Target, an RNase H type-1 domain-containing protein from Sphingomonadales: MAAGSRRKIFFDGGCQPNPGPMSAAVVVRGEAHFFDDLGDGSSTDAEWTALVLALTLAHDLGERDFDLVGDSREVIAQASGSTRCAPAALHHLARYSRIAALGPPRRLVWTPRAQNLAGIALARRAAGL

Starting binder, a 118-residue nanobody: EVQLVESGGGLVQPGGSLRLSCAASDYTLSNSDNGWYRQAPGKGREFVAAIYVFGLTDYADSVKGRFTISRDNSKNTVYLQMNSLRAEDTAVYYCAAESFSSSGLKYWGQGTQVTVSS

This is the structural model for those sequences.
């Protein structure tokens, strides 16, 4: 059945410098939500943090049937259970899993960076747009 | 220096109520996952309740329906309302805040004793 896309919630995290202070964006229903003051980490830590924030925000907004969409193959694969989680990321996975137990996404989906609306939103904000 | 300070513990009879508070300094609780854990003598520390960044909550099965976690962001304080207390709830209760940093650093209070006894 070609029922069209389900609700897609985009997430992206970044840090400048890398490693350094982290920020994240989540885009849901066309609206960008920005998160700062997240502590220090690598770009991988920022991506995990963005995933957790996206799931938590989905719950707050009452979303029930949604995909979480990001551009890190590593994070998507580890969070979905497709690959073994790196030891350094186990605390991120644990946090994600606790929240997912309350209501998981339908899927974790990888997307190219150029198509990640959350990454686009972060880049626009950094550029003053 | 990050400090979490619990208060509100004490001695209470079975069926009674207590409200625990956890005030934070040098750390914004709303930018983290916050929780309550407890440790009875001779046992490991166990999860009681959590409140996440947007107010989503979770509870251990043993306390569901009896305990309520909440957060007052204007006071930078997390609460645990404990109703229908039982002897099995006797423990030191710890407040925790879990940062998003790469280390996964978790800040702990020093604990407050709750004793439920006839």
């Amino acid at each position: 059945m070609a029922a069209g896309s389900r609700r897609k919630i985009f997430f992206d995290g970044g840090c400048q410098p890398n490693p350094g202070p982290m920020s994240a964006a989540v885009v849901v229903r066309g609206e960008a939500h920005f998160f700062d003051d997240l502590g220090d980490g690598s770009s991988t830590d920022a991506e995990w943090t963005a995933l957790v924030l996206a799931l938590t925000l989905a719950h707050d907004l009452g979303e029930r049937d949604f995909d979480l969409v990001g551009d890190s193959r590593e994070v998507i694969a580890q969070a979905s259970g497709s690959t073994r989680c790196a030891p350094a990321a186990l605390h991120h996975l644990a946090r994600y899993s606790r929240i997912a137990a309350l209501g998981p996404p339908r899927r974790l989906v990888w997307t190219p960076r150029a198509q990640n609306l959350a990454g686009i939103a972060l880049a626009r904000r950094a550029a003053g747009l | 220096e990050v400090q979490l300070v619990e208060s509100g513990g004490g001695l209470v009879q079975p069926g009674g109520s207590l409200r625990l508070s956890c005030a934070a300094s040098d750390y914004t609780l709303s930018n983290s996952d916050n929780g309550w854990y407890r440790q009875a003598p001779g046992k490991g520390r166990e999860f009681v309740a959590a409140i996440y960044v947007f107010g989503l909550t979770d509870y251990a099965d043993s306390v569901k329906g009896r305990f309520t976690i909440s957060r007052d962001n204007s006071k930078n304080t997390v609460y645990l309302q404990m109703n229908s207390l039982r002897a099995e709830d006797t423990a030191v209760y710890y407040c925790a805040a879990e940062s998003f940093s790469s280390s996964g650093l978790k800040y702990w209070g020093q604990g407050t004793q709750v004793t439920v006894s006839s």

Numbering ran sequentially along each chain, with no antibody scheme. The site on the target combined strand and loop residues from Phe35 to Gly41 with two helical stretches, Asp45 to Asp60 and His91 to Leu102. The binder's CDR2 lay against a largely nonpolar surface that included target Phe35, Leu53, Leu57 and Ile99, while its CDR3 reached from target Arg95 across to Asp40. Every structure and outcome here was computed rather than measured, so each effect on binding is a prediction.

The first candidate changed binder Tyr52 to His, which decreased predicted affinity for the target. The tyrosine had rested against target Ile99, whereas histidine only grazed Ile99 and Thr56. The smaller, more polar ring probably covered this patch less well. The starting design remained the incumbent, the best design so far.

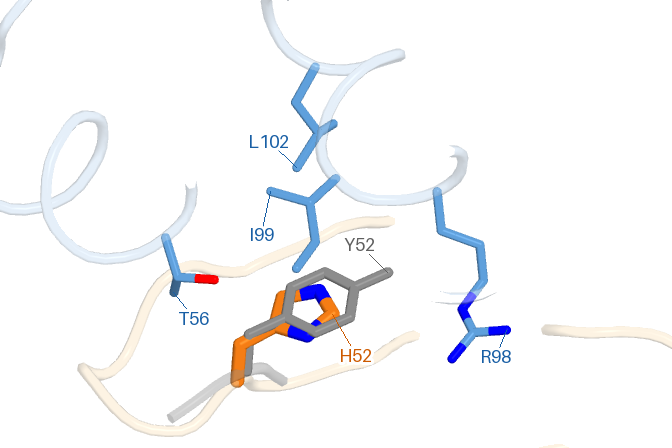
Binder Tyr52 to His, with the old side chain in gray, the new one in orange, and target Thr56, Arg98, Ile99 and Leu102 in blue. Only one of the repeated predictions is pictured each time, with dashes for its possible hydrogen bonds; the description keeps to bonds found in a majority of the models.

With binder Asp33 to Glu and Val53 to Phe made together, predicted binding was about the same. Glu33 kept the salt bridge to target Arg95 and added one to Arg98, and Phe53 reached target Phe35 as well as Leu53. However, binder Phe100 lost its packing against target Leu38 and Leu53, so gains and losses may have cancelled. Neither mutation was kept.

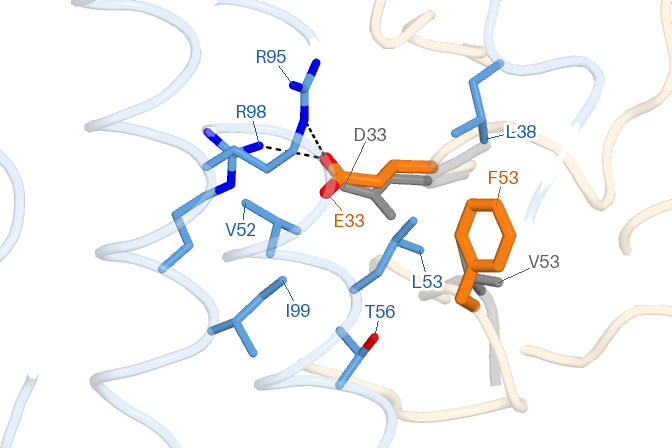
Binder Asp33 to Glu and Val53 to Phe, with target Leu38, Leu53, Arg95 and Arg98.

Binder Leu56 to Met was a loss for modeled binding. Methionine retained the leucine's contacts with target His59 and Leu102 and added Ile99, so the contacts did not explain the decline. The cost of ordering a more flexible side chain was one possibility.

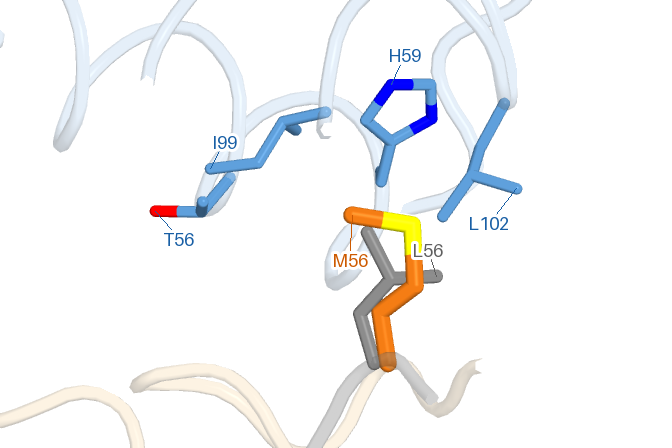
Binder Leu56 to Met, with target Thr56, His59, Ile99 and Leu102.

My read on binder Tyr52 to Leu was a large drop in expected affinity. The candidate could not be placed reliably on the target, leaving no new contacts to inspect. Together with the histidine result, this suggested that packing against target Ile99 benefited from tyrosine's broad ring, and that hydrophobicity alone was insufficient.

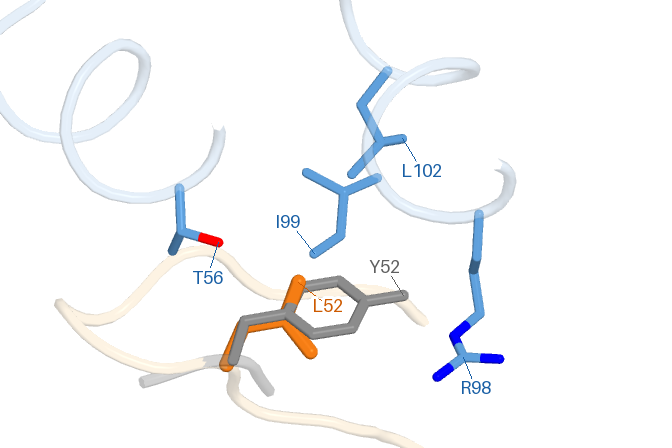
Binder Tyr52 to Leu, with target Thr56, Arg98, Ile99 and Leu102.

Introduced into the binder, Leu56 to Lys was a severe setback for predicted binding. No dependable arrangement of the complex emerged. Leucine had lain against target His59 and Leu102, and I inferred that a charged group was costly to remove from water there.

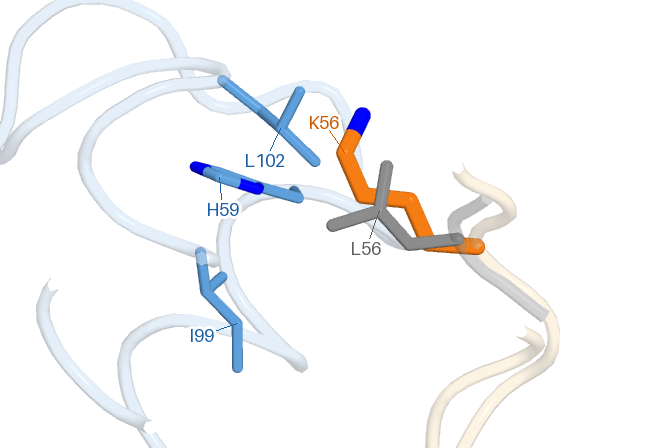
Binder Leu56 to Lys, with target His59, Ile99 and Leu102.

The modeled interface after binder Phe100 to Gln was far less stable. The phenyl ring had nestled among target Leu38, Thr49, Leu53 and Arg95. Glutamine kept Thr49 and Arg95 but lost both leucines, as might be expected of a polar amide in a partly hydrophobic pocket. The starting design was still the incumbent.

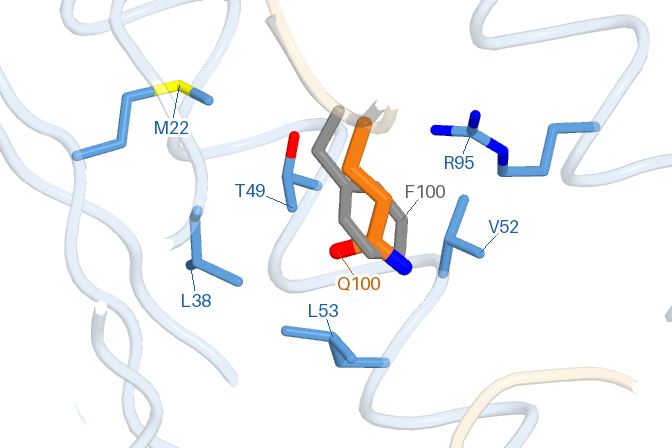
Binder Phe100 to Gln, with target Leu38, Thr49, Leu53 and Arg95.

Within the binder, Asp58 to Glu with Ser99 to Arg lowered computed affinity. Asp58 had touched target Leu102, but glutamate found no lasting partner. Arg99 made the same backbone hydrogen bond to target Arg95 as serine had, while bringing another positive charge near it. Either mutation could have been responsible, and both were dropped.

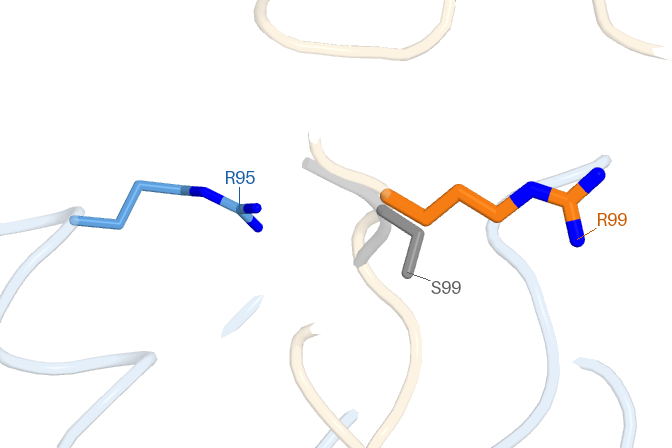
Binder Ser99 to Arg, with target Arg95.

When binder Phe54 to Val was made, predicted binding improved. Valine met the same target residues as the ring had: Phe35, Thr56, Leu57 and Asp60. Elsewhere, binder Asn31 gained packing with target Asp37 and a hydrogen bond to its backbone, and binder Tyr52 reached target Thr56. Binder Leu56 let go of target Leu102, and binder Ser102 lost its bond to target His91. The smaller side chain may have let the loops settle more comfortably. This candidate became the incumbent.

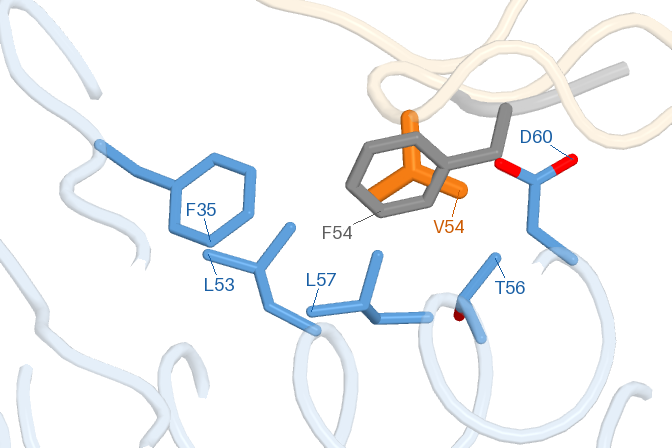
Binder Phe54 to Val, with target Phe35, Thr56, Leu57 and Asp60.

Binder Asp33 to Asn with Val53 to Tyr was a large loss for predicted binding. Neutral Asn33 gave up the salt bridge and only brushed target Arg95, and binder Glu98 lost its backbone hydrogen bond to that arginine. Tyr53 added target Leu38 to the contacts with Phe35 and Leu53. I suspected the missing charge, though the bulky tyrosine could also have contributed.

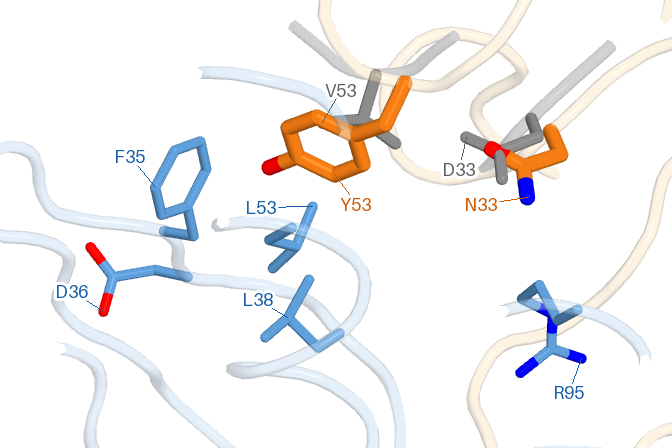
Binder Asp33 to Asn and Val53 to Tyr, with target Phe35, Leu38, Leu53 and Arg95.

I read binder Ser101 to Val with Ser102 to Gln as a steep fall in predicted affinity. In the incumbent, Ser101 had touched the target only lightly, while Ser102 bonded backbone to backbone with target Asp40. The candidate had no trustworthy bound structure. Larger side chains might have disturbed the loop's approach to the strand, but their effects could not be separated.

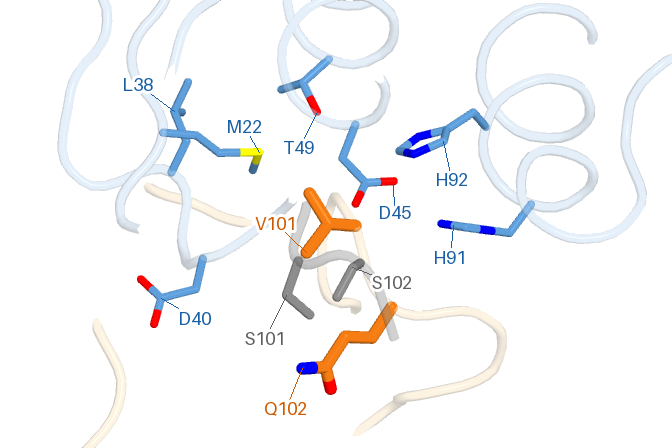
Binder Ser101 to Val and Ser102 to Gln, with target Met22, Leu38, Asp40 and His91.

Introduced together, binder Asp33 to Met and Tyr52 to Phe were a major setback for modeled binding. Methionine lay against target Arg95 but could not replace the salt bridge. Phe52 kept target Thr56 and Ile99 and added Arg98, while binder Glu98 lost both its salt bridge to target Arg98 and its backbone bond to Arg95. Weaker charge pairing was a likely cause, although removing the tyrosine hydroxyl may also have mattered.

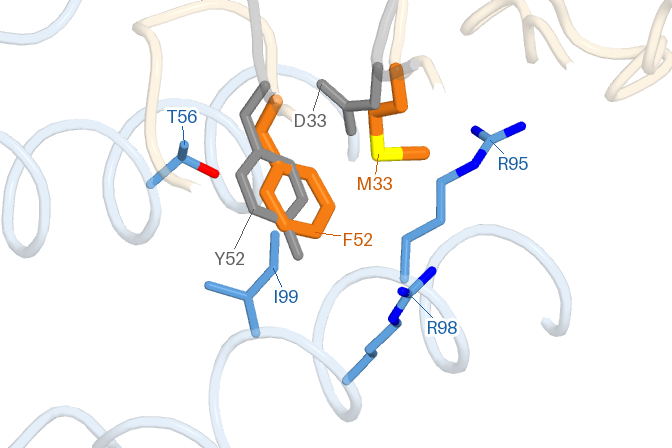
Binder Asp33 to Met and Tyr52 to Phe, with target Thr56, Arg95, Arg98 and Ile99.

After binder Asp33 to Thr alone, the interface was predicted to be less stable. Threonine held no persistent contact with the target, so the salt bridge to Arg95 vanished, and binder Glu98 again lost its backbone bond. A new hydrogen bond from binder Asn31 to the backbone of target Asp36 apparently did not compensate. This single mutation supported the case for an acid at binder position 33, and the incumbent stood.

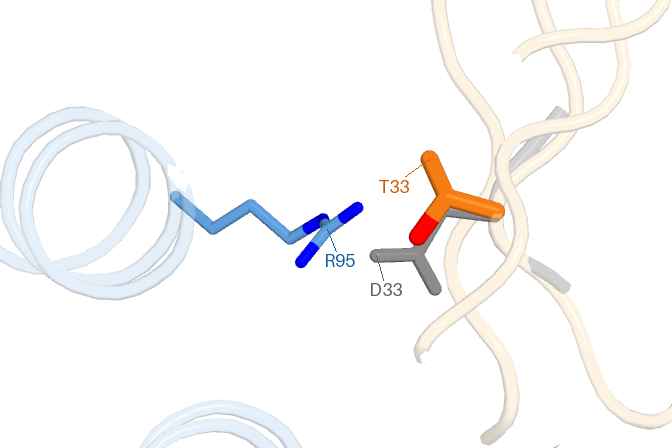
Binder Asp33 to Thr, with target Arg95.

Within the binder, Val53 to Ile with Lys106 to Ile increased predicted affinity. Valine had packed against target Phe35 and Leu53, yet Ile53 only skimmed Leu38 and Leu53, and neither residue at binder position 106 engaged the target consistently. Binder Ser102 did regain contact with target Asp45 and its backbone bond to His91. The mutated residues' own contacts did not explain the gain, which may have come through loop positioning. Both mutations entered the incumbent.

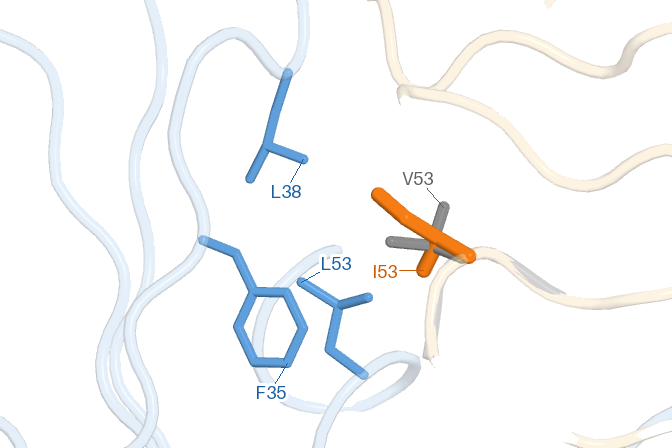
Binder Val53 to Ile, with target Phe35, Leu38 and Leu53.

With binder Asn31 to Asp, expected binding was essentially untouched. Asparagine had been in only glancing contact with target Asp36 and Asp37, and aspartate put a like charge near Asp37. Water may have screened the repulsion at this edge of the site. The incumbent kept Asn31.

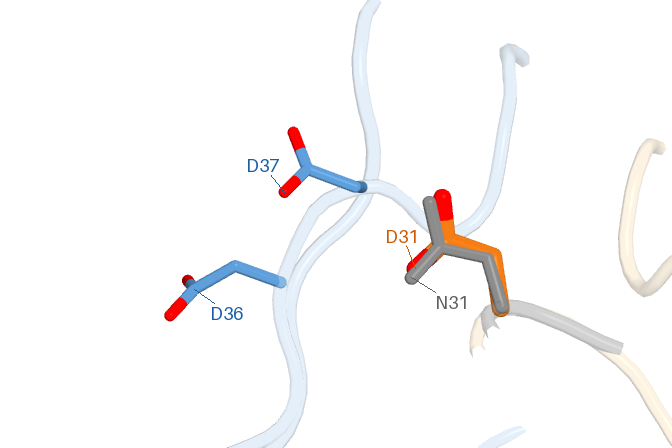
Binder Asn31 to Asp, with target Asp36 and Asp37.

Binder Phe100 to Glu with Ser102 to Leu was a heavy loss for computed binding. The candidate's placement was too uncertain to assign contacts. Glutamate would have brought a charge to where the ring met target Leu38 and Leu53, and leucine would have added bulk near target Asp40 and Asp45. Either could have dislodged CDR3.

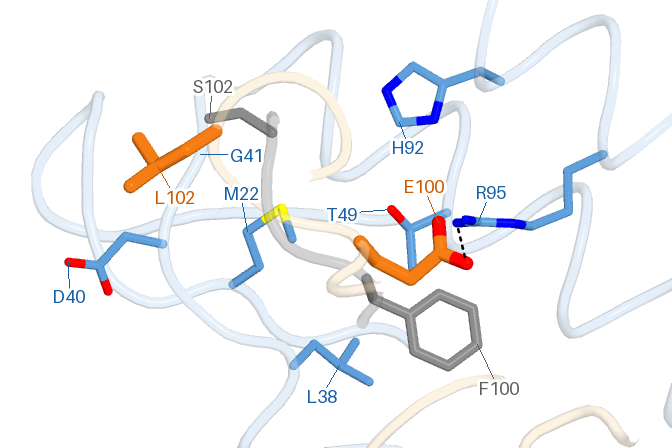
Binder Phe100 to Glu and Ser102 to Leu, with target Leu38, Asp40, Thr49 and Arg95.

My read on binder Ser101 to Met with Ser102 to Gly was a gain in predicted affinity. Where Ser101 had made only faint contacts, Met101 formed a backbone-to-backbone hydrogen bond with target Leu38. Gly102 preserved the backbone bonds to target Asp40 and His91, though not the packing against Asp45. Glycine's flexibility may have helped the loop align with the strand, but neither mutation was tested alone. The pair was carried into the incumbent.

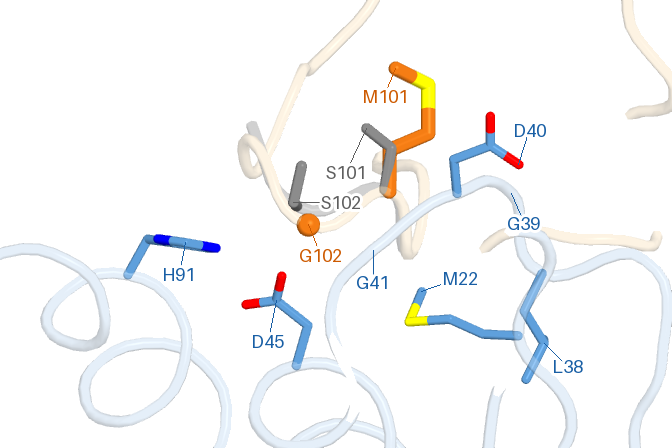
Binder Ser101 to Met and Ser102 to Gly, with target Leu38, Asp40, Asp45 and His91.

Introduced into this binder, Leu56 to Asp with Met101 to Asn was a large setback for predicted binding. Leu56 had packed against target His59 and Asp60, with a backbone bond to the latter, and Met101 had paired with target Leu38. The candidate yielded no convincing complex. Repulsion from target Asp60 was plausible, but lysine had also fared badly here, pointing more generally to lost nonpolar packing. The share due to binder Asn101 was unknown.

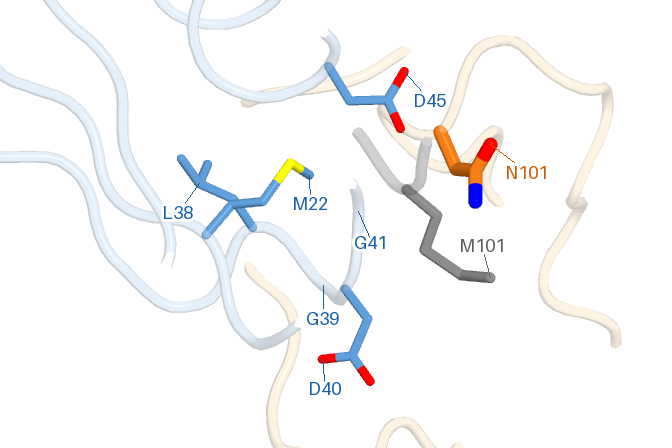
Binder Met101 to Asn, with target Met22, Leu38, Gly39 and Asp40.

The modeled interface after binder Phe100 to Tyr with Gly104 to Arg was less stable. Tyrosine kept the ring's contacts and added target Val52, and arginine leaned on target His91, which glycine had scarcely reached. However, binder Met101 lost its backbone bond to target Leu38. The added bulk at either position may have shifted the loop, and the incumbent was retained.

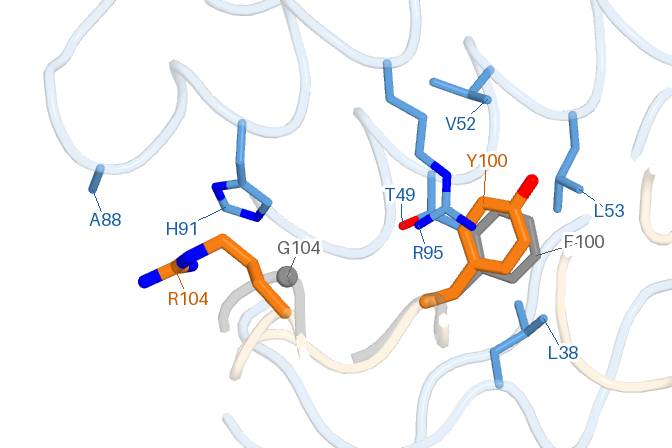
Binder Phe100 to Tyr and Gly104 to Arg, with target Leu38, Val52, His91 and Arg95.

The best design overall carried Val53 to Ile, Phe54 to Val, Ser101 to Met, Ser102 to Gly and Lys106 to Ile. It was predicted to bind far better than the start, and its interface was modeled with confidence.

Final binder: EVQLVESGGGLVQPGGSLRLSCAASDYTLSNSDNGWYRQAPGKGREFVAAIYIVGLTDYADSVKGRFTISRDNSKNTVYLQMNSLRAEDTAVYYCAAESFMGSGLIYWGQGTQVTVSS

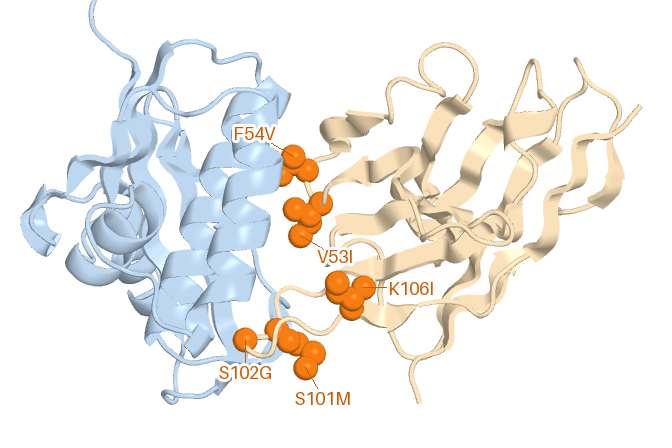
The whole final complex, with the target in pale blue, the binder in pale orange, and side chains that differ from the start as orange spheres.

Against this target, the predictions favored acids at binder positions 33 and 98, paired with target Arg95 and Arg98. In CDR2 they favored Tyr52 over target Thr56 and Ile99, a compact valine at 54 against target Phe35 and Leu57, and Leu56 beside target His59 and Asp60. In CDR3 they favored Phe100 in the pocket lined by target Leu38 and Leu53, followed by a backbone able to hydrogen bond with target Leu38 and Asp40, as binder Met101 and Gly102 did together. The isoleucines at binder positions 53 and 106 were likewise supported only as a pair.

The predictions disfavored removing the binder's charge at 33, shrinking its side chain at 52, or placing a charge at 56 or a polar residue at 100. Both candidates with larger side chains at 102 also fared badly, though each carried another mutation. Extra side-chain contacts brought no predicted benefit when they came with the loss of a salt bridge, the packing of binder Phe100 or the backbone pairing along the target strand.